Scientist: The target is a STAS/SEC14 domain-containing protein from a Gemmatimonadaceae bacterium.

Target sequence: MAVEIEIRDDVLCVTLTGTITKVDMLRIGNTVSSIEGSMALAPPRISDFSASQRMEVGFEEMMALAEHRRRSNLANPVRSAMVVSNPLQRGMARMFQTLNDHPLVTIQIFDDREKALAWLREPRAE

Starting nanobody, numbered sequentially along the chain: QVQLVESGGGLVQAGGSLRLSCAASGNLPNMYDIGWYRQTPGSQRELVATILIIRGRPAGNTNYVDSVKGRFTISGDNAKNTVYLQMSSLKPEDTAVYYCNLLAIRSRPGGENDYWGQGTQVTVSS

Here is the predicted structure of the unmutated complex.
Amino acid sequence: MAVEIEIRDDVLCVTLTGTITKVDMLRIGNTVSSIEGSMALAPPRISDFSASQRMEVGFEEMMALAEHRRRSNLANPVRSAMVVSNPLQRGMARMFQTLNDHPLVTIQIFDDREKALAWLREPRAE
Amino acid sequence: QVQLVESGGGLVQAGGSLRLSCAASGNLPNMYDIGWYRQTPGSQRELVATILIIRGRPAGNTNYVDSVKGRFTISGDNAKNTVYLQMSSLKPEDTAVYYCNLLAIRSRPGGENDYWGQGTQVTVSS
Repeated sequence: MAVEIEIRDDVLCVTLTGTITKVDMLRIGNTVSSIEGSMALAPPRISDFSASQRMEVGFEEMMALAEHRRRSNLANPVRSAMVVSNPLQRGMARMFQTLNDHPLVTIQIFDDREKALAWLREPRAE
Repeated sequence: QVQLVESGGGLVQAGGSLRLSCAASGNLPNMYDIGWYRQTPGSQRELVATILIIRGRPAGNTNYVDSVKGRFTISGDNAKNTVYLQMSSLKPEDTAVYYCNLLAIRSRPGGENDYWGQGTQVTVSS
């Protein structure tokens, strides 16, 4: 598994390739939460799964990830874009989106990274 | 390129203490999440403790698995690019290989982001 985490143009970018395990997802979630906690304002996030080859993460692991996310102490609303390229990735992204009940996090799913970035940069209407 | 060297493992009786060290060297990024994972044969690696480092200094939140809270403390040494895991009140179930992990957070794309040490054995006898 290869993971890249960067803060670029005020966006927290996570890119995943190869085989993604439940341990990998938990590690990334832990690191993202630590980064958000170190900042006065949590940045918008893009999580790009489109180049991943295999995901070894089931429903139980997705519930644990969603619960970990739910407990995040965010000072501000956060947009979270998920980029996918196939039906399996999209199904998992929709599962995580559906499980999200964090009041400050809005999750959208994209099949085009440029459209995801554009959404993250839109002014908020509400 | 980043290299991680663990030290401080060994054999200790239950109730005893050990201090693990992870020295990081090479082209360290300004921001990274570093800590320990542990593994027993036939199991996946489990997060033990992590700390976010910004410009060589601890940057707030530490994270622990519930089973070690109150017994283990992770800390960083600003001058040595080294993190420590102080392990107290050790139990036989803490027996494992402990691996140091560094997950780099970069402002630009820059090669490998996920680094593992070779591991150090901790054995707690009853």

All structures and changes in binding here are computed, not measured.

What does L103F do in the binder's CDR3?

Colleague: Predicted binding is much weaker. Leu103 packs between the target's Ile5, on a strand, and Thr31, on a helix. With phenylalanine, the model finds no reliable pose. The ring may be hard to fit in this design, so the starting sequence remains the baseline.

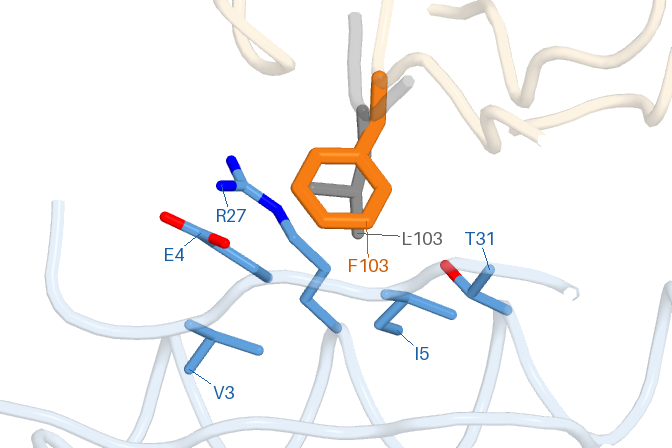
L103F with target Val3, Ile5, Arg27 and Thr31, showing the old side chain in gray, the new one in orange and target residues in blue. These views use one predicted model apiece and draw its polar contacts as dashes; a bond that most other predictions lack is treated as absent in the text.

Scientist: And L103Q/G110K, both in CDR3?

Colleague: A large predicted loss, again without a dependable pose. Glutamine puts a polar amide where leucine meets target Ile5, while lysine replaces a flexible glycine that only grazes target Glu4. Either could be responsible.

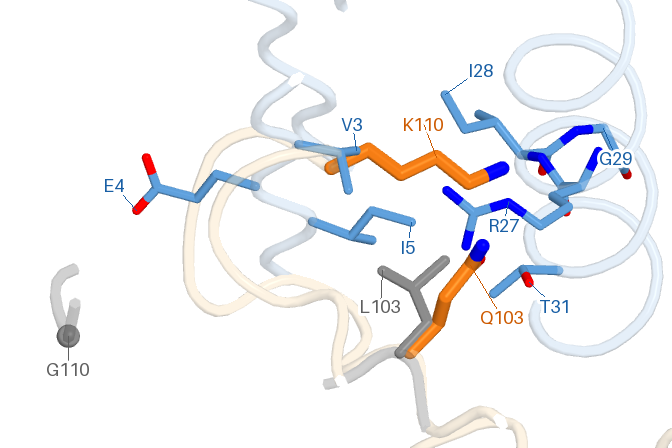
L103Q/G110K laid onto the baseline pose, with target Val3, Glu4, Ile5, Arg27 and Thr31.

Scientist: What about S107W, in the same loop?

Colleague: That mutant is far less likely to bind, by the model, which cannot place it with confidence. Ser107 only brushes target Ile7 and Arg8, but it adjoins binder Arg106, whose backbone hydrogen-bonds to the target strand. Tryptophan might disturb that pairing.

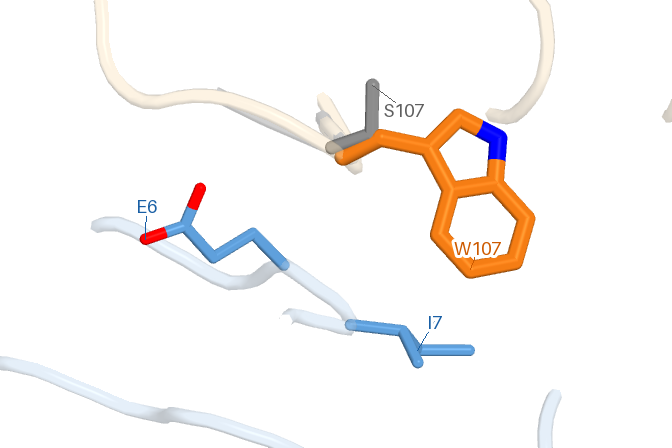
S107W beside target Glu6 and Ile7.

Scientist: How does D33T in CDR1 fare?

Colleague: Predicted binding is improved, making this the new baseline. Asp33 hydrogen-bonds to target Asn30 and Thr31, whereas threonine keeps only the packing on Thr31. The framework contacts also shift: binder Leu47 moves from Asn30 to Arg27, and Asn61 gains hydrogen bonds to Ser33 and Ser34. Binder Gln44 leaves Val23, and Thr50 loses its bond to Asn30. The benefit may come from this reseating along the helix.

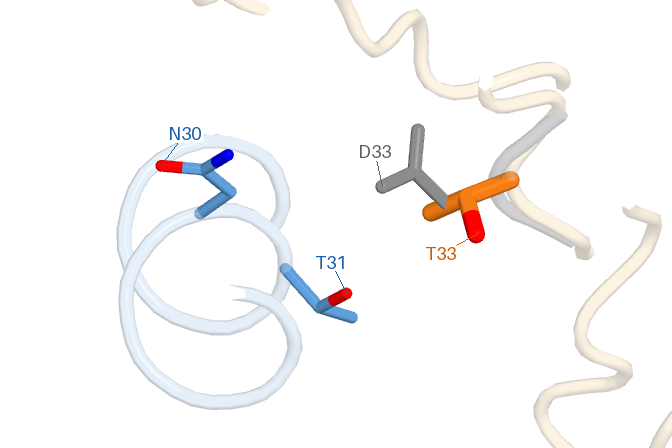
D33T with target Asn30 and Thr31.

Scientist: With Thr33 in place, what does S107W do?

Colleague: Predicted binding is sharply reduced here too. Serine's light touch on target Ile7 and Arg8 gives way to an uncertain pose. The same result in both backgrounds suggests that the loop has little tolerance for such bulk here.

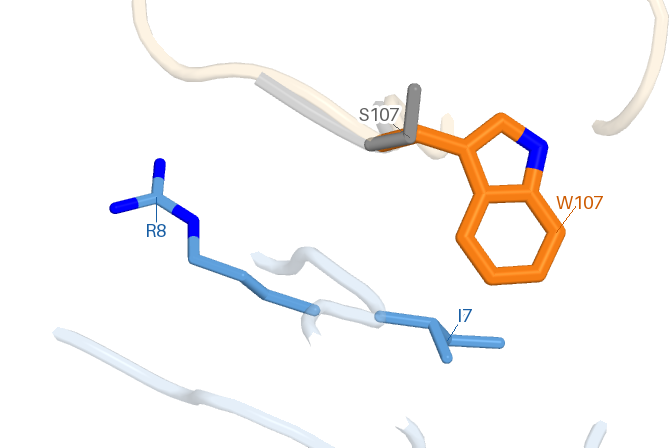
S107W with target Ile7 and Arg8.

Scientist: Further along CDR3, P109R?

Colleague: Predicted binding is essentially unchanged, so the baseline keeps proline. Pro109 rests against target Glu6 and Arg8, while arginine just skims Glu4. It forms no salt bridge despite the acidic neighbors, and proline's packing appears dispensable.

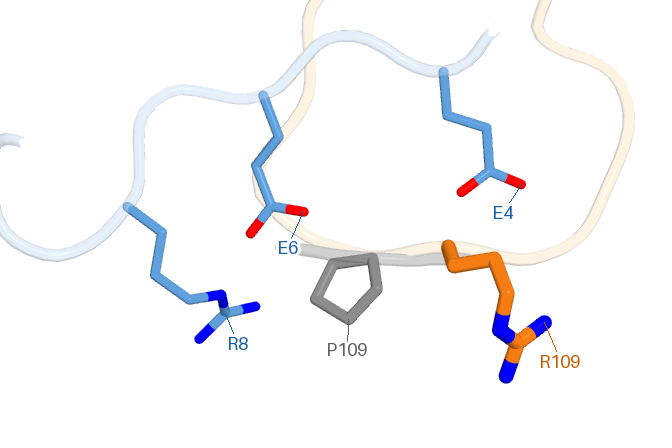
P109R with target Glu4, Glu6 and Arg8.

Scientist: What happens with A104Y?

Colleague: It is expected to be a weaker binder and is set aside. Alanine and tyrosine alike make only glancing contact with target Ile5, so the ring adds no useful packing. Binder Asn61 loses its hydrogen bond to target Ser33, which may reflect a small shift in the pose.

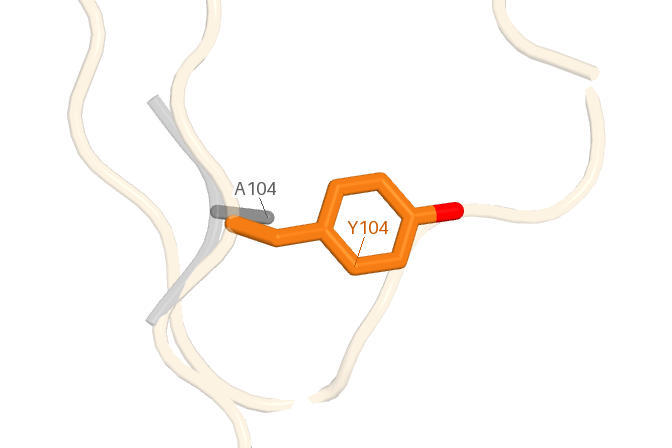
A104Y in the binder's CDR3.

Scientist: And A104V/D114E, both in that loop?

Colleague: A predicted gain, and both mutations enter the baseline. Val104 scarcely meets target Ile5, much like alanine, and the longer Glu114 preserves aspartate's salt bridge to target Arg27. The new contacts lie elsewhere: binder Arg106 forms a salt bridge with target Glu4, and binder Asn113 packs against that glutamate. The loop may sit better along the strand, but neither mutation can be credited alone.

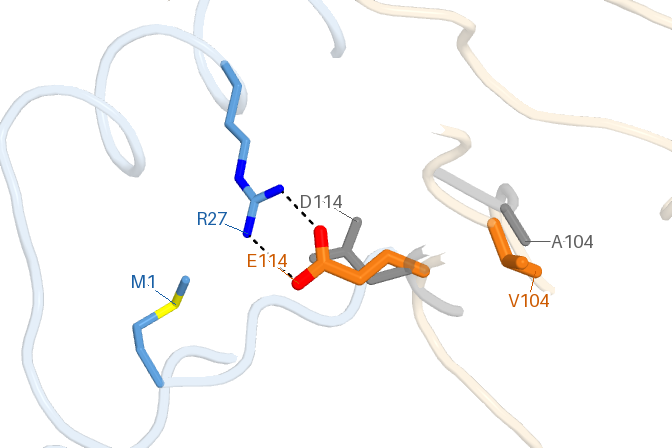
A104V/D114E with target Met1 and Arg27.

Scientist: How does L103F behave on this baseline?

Colleague: Predicted binding stays about level, and leucine is retained. Leu103 now only lightly touches target Val3, Ile5 and Thr31, and phenylalanine packs against Val3, Ile5 and Arg27. Binder Asn113 gains a hydrogen bond to Glu4 as Arg106 loses its salt bridge there. The intervening mutations seem to have made room for a ring that the starting design does not tolerate.

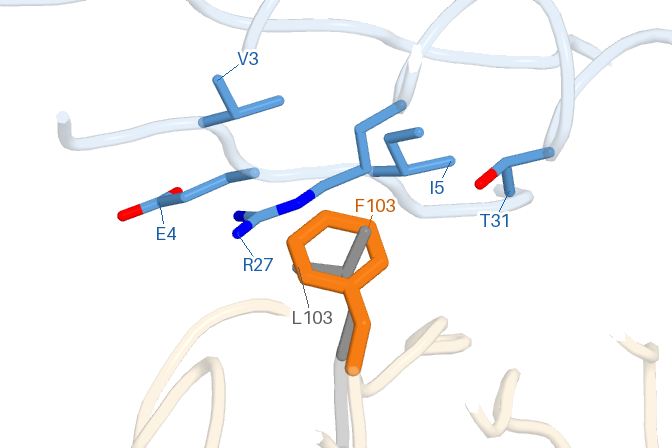
L103F with target Val3, Glu4, Ile5, Arg27 and Thr31.

Scientist: What about N101K, at the base of CDR3?

Colleague: By the model, it is much less likely to bind, and no convincing pose emerges. Asn101 lies just within reach of target Arg27. Lysine would bring a longer, positive side chain toward that arginine, so repulsion or crowding is plausible.

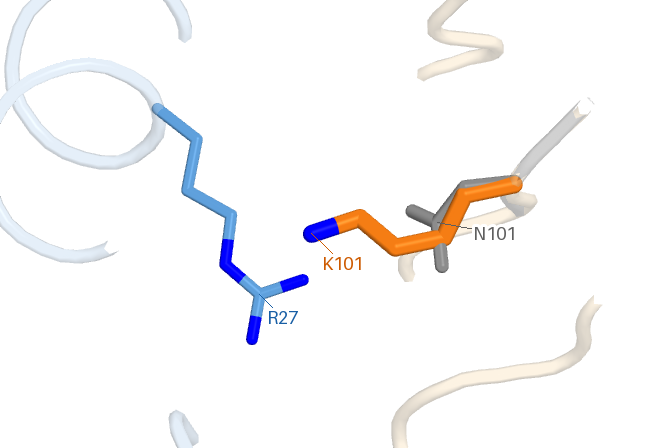
N101K laid onto the baseline pose, with target Arg27.

Scientist: And R108Y, in the middle of CDR3?

Colleague: There is no real change in predicted binding, and the baseline stands. Arg108 only grazes target Glu6 and Arg8, and tyrosine makes no lasting contact. This side chain seems to contribute little.

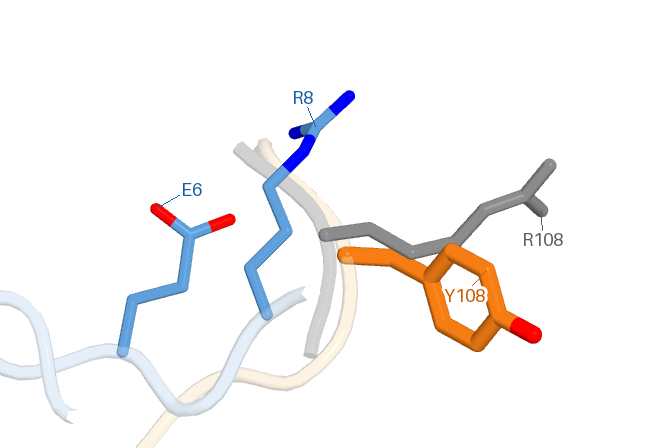
R108Y with target Glu6 and Arg8.

Scientist: Over in CDR2, what does T50Q do?

Colleague: It is expected to be a far weaker binder. Thr50 packs against target Asn30, while the longer glutamine hydrogen-bonds to Thr31. Binder Tyr37 gains contact with Arg27, but Ile105 loses its packing on Thr31 and Arg106 its salt bridge to Glu4. The new hydrogen bond may come at the cost of displacing CDR3.

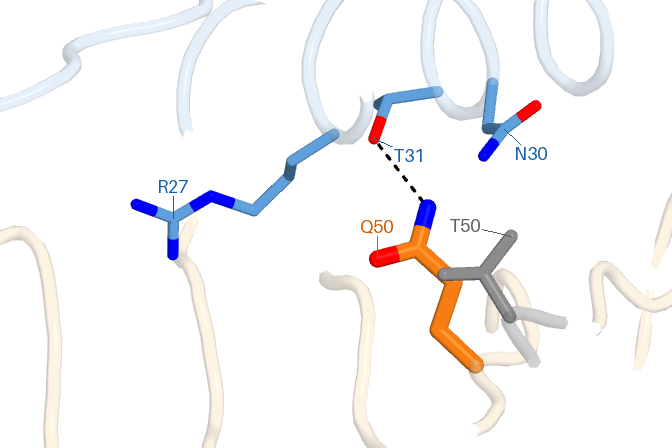
T50Q with target Arg27, Asn30 and Thr31.

Scientist: What does the model make of I105W in CDR3?

Colleague: Predicted binding is greatly reduced, with no trustworthy pose. Ile105 nestles among target Ile5 and Ile7 on the strand and Thr31 and Ile35 on the helix. That mostly hydrophobic groove suits a branched aliphatic side chain, and tryptophan is probably too large.

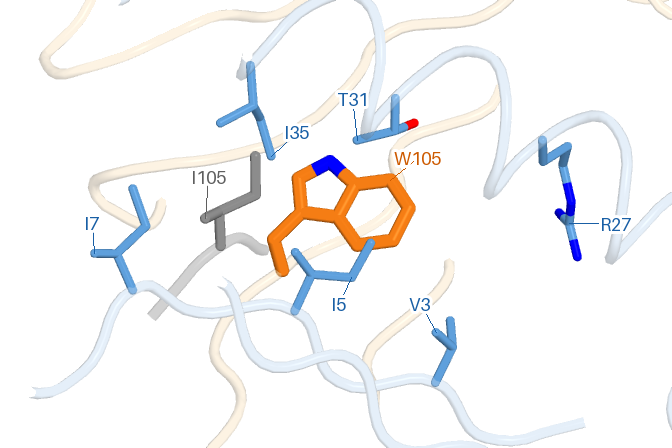
I105W with target Val3, Ile5, Ile7, Arg27, Thr31 and Ile35.

Scientist: How about L52M/R108Y, spanning CDR2 and CDR3?

Colleague: A large predicted loss. Methionine packs on target Ser34 and Ile35 just as leucine does, and position 108 still only skims Glu6 and Arg8. Binder Arg106 loses its salt bridge to Glu4, but the contacts hardly explain so large a drop. Since R108Y alone is neutral, suspicion falls on the more flexible methionine or on the combination.

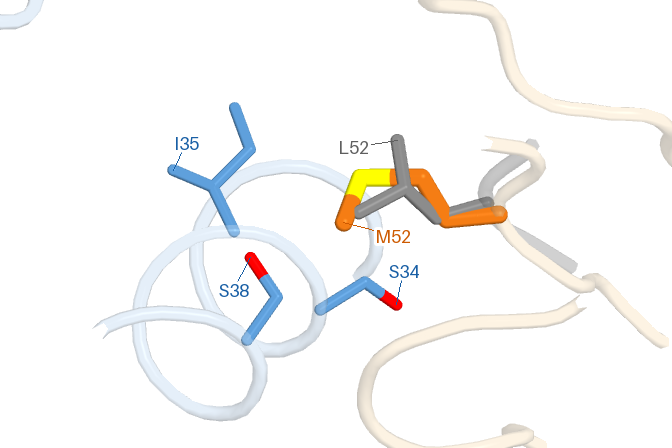
L52M/R108Y with target Ser34, Ile35 and Ser38.

Scientist: And R106Y/P109Y in CDR3?

Colleague: Predicted binding is far weaker, and the pose becomes uncertain. Arg106 pairs its backbone with target Ile5 and Ile7 and its charge with Glu4, while Pro109 leans on Arg8. Tyrosine cannot make that salt bridge, and the added rings may distort the loop. The effects of the mutations cannot be separated.

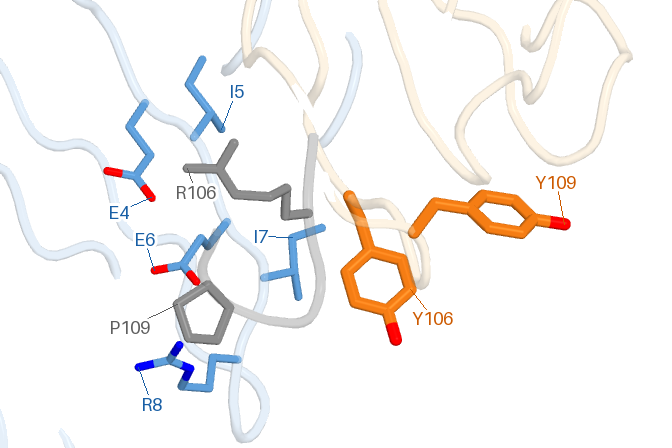
R106Y/P109Y laid onto the baseline pose, with the target stretch from Glu4 to Arg8.

Scientist: What does T33D do, putting aspartate back in CDR1?

Colleague: Predicted binding is stronger, and this becomes the baseline. Threonine simply packs on target Thr31. Aspartate keeps that contact, hydrogen-bonds to Thr31, and engages Arg27 through a salt bridge and a backbone hydrogen bond. Binder Asn101 and Leu103 also close in on Arg27, while Glu114 gives up its salt bridge. Asp33 does not engage Arg27 in the starting design, so its value here probably depends on the altered CDR3.

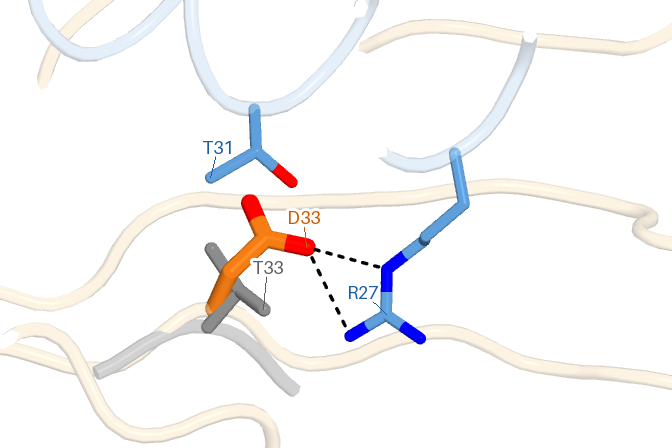
T33D with target Arg27 and Thr31.

Scientist: Which design comes out best overall?

Colleague: That one, which differs from the start only by A104V/D114E. It is expected to be a much stronger binder than the starting nanobody, and its interface is modelled with confidence.

Final sequence: QVQLVESGGGLVQAGGSLRLSCAASGNLPNMYDIGWYRQTPGSQRELVATILIIRGRPAGNTNYVDSVKGRFTISGDNAKNTVYLQMSSLKPEDTAVYYCNLLVIRSRPGGENEYWGQGTQVTVSS

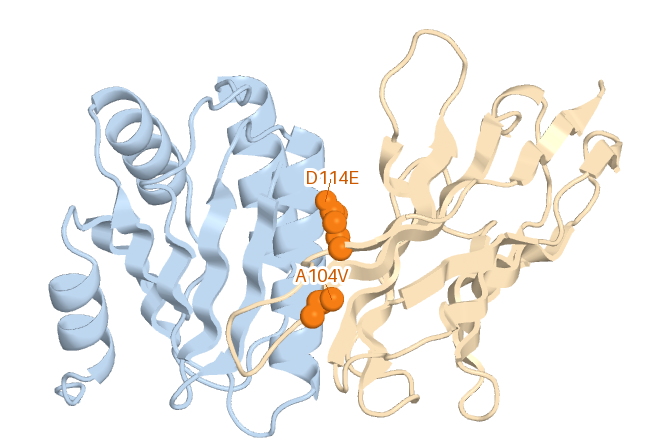
The whole final complex, with the target in pale blue, the binder in pale orange and side chains that differ from the start as orange spheres.

Scientist: So what does this target want from a binder?

Colleague: The predictions favor a binder that grips strand and helix together. Binder Ile105 fills the groove between them with a medium-sized hydrophobic side chain, flanked by Leu103 and by Met31 on target Ile7. The backbone of Arg106 pairs with target Ile5 and Ile7. Along the helix, they favor compact Thr50 and branched Leu52, with framework Asn61 and Asn63 hydrogen-bonding around target Ser33 and Ser34.

Target Arg27 is best met by acidic and neutral polar partners, here binder Asp33, Asn101 and Tyr37. Aspartate at 33 is favored over threonine once Val104 and Glu114 are present.

The predictions argue against tryptophan at binder positions 105 or 107, tyrosine at 104, lysine at 101 and glutamine at 50, and they cast doubt on methionine at 52. Positions 108 and 109 are more forgiving of single mutations, while room for an aromatic ring at 103 depends on the surrounding sequence.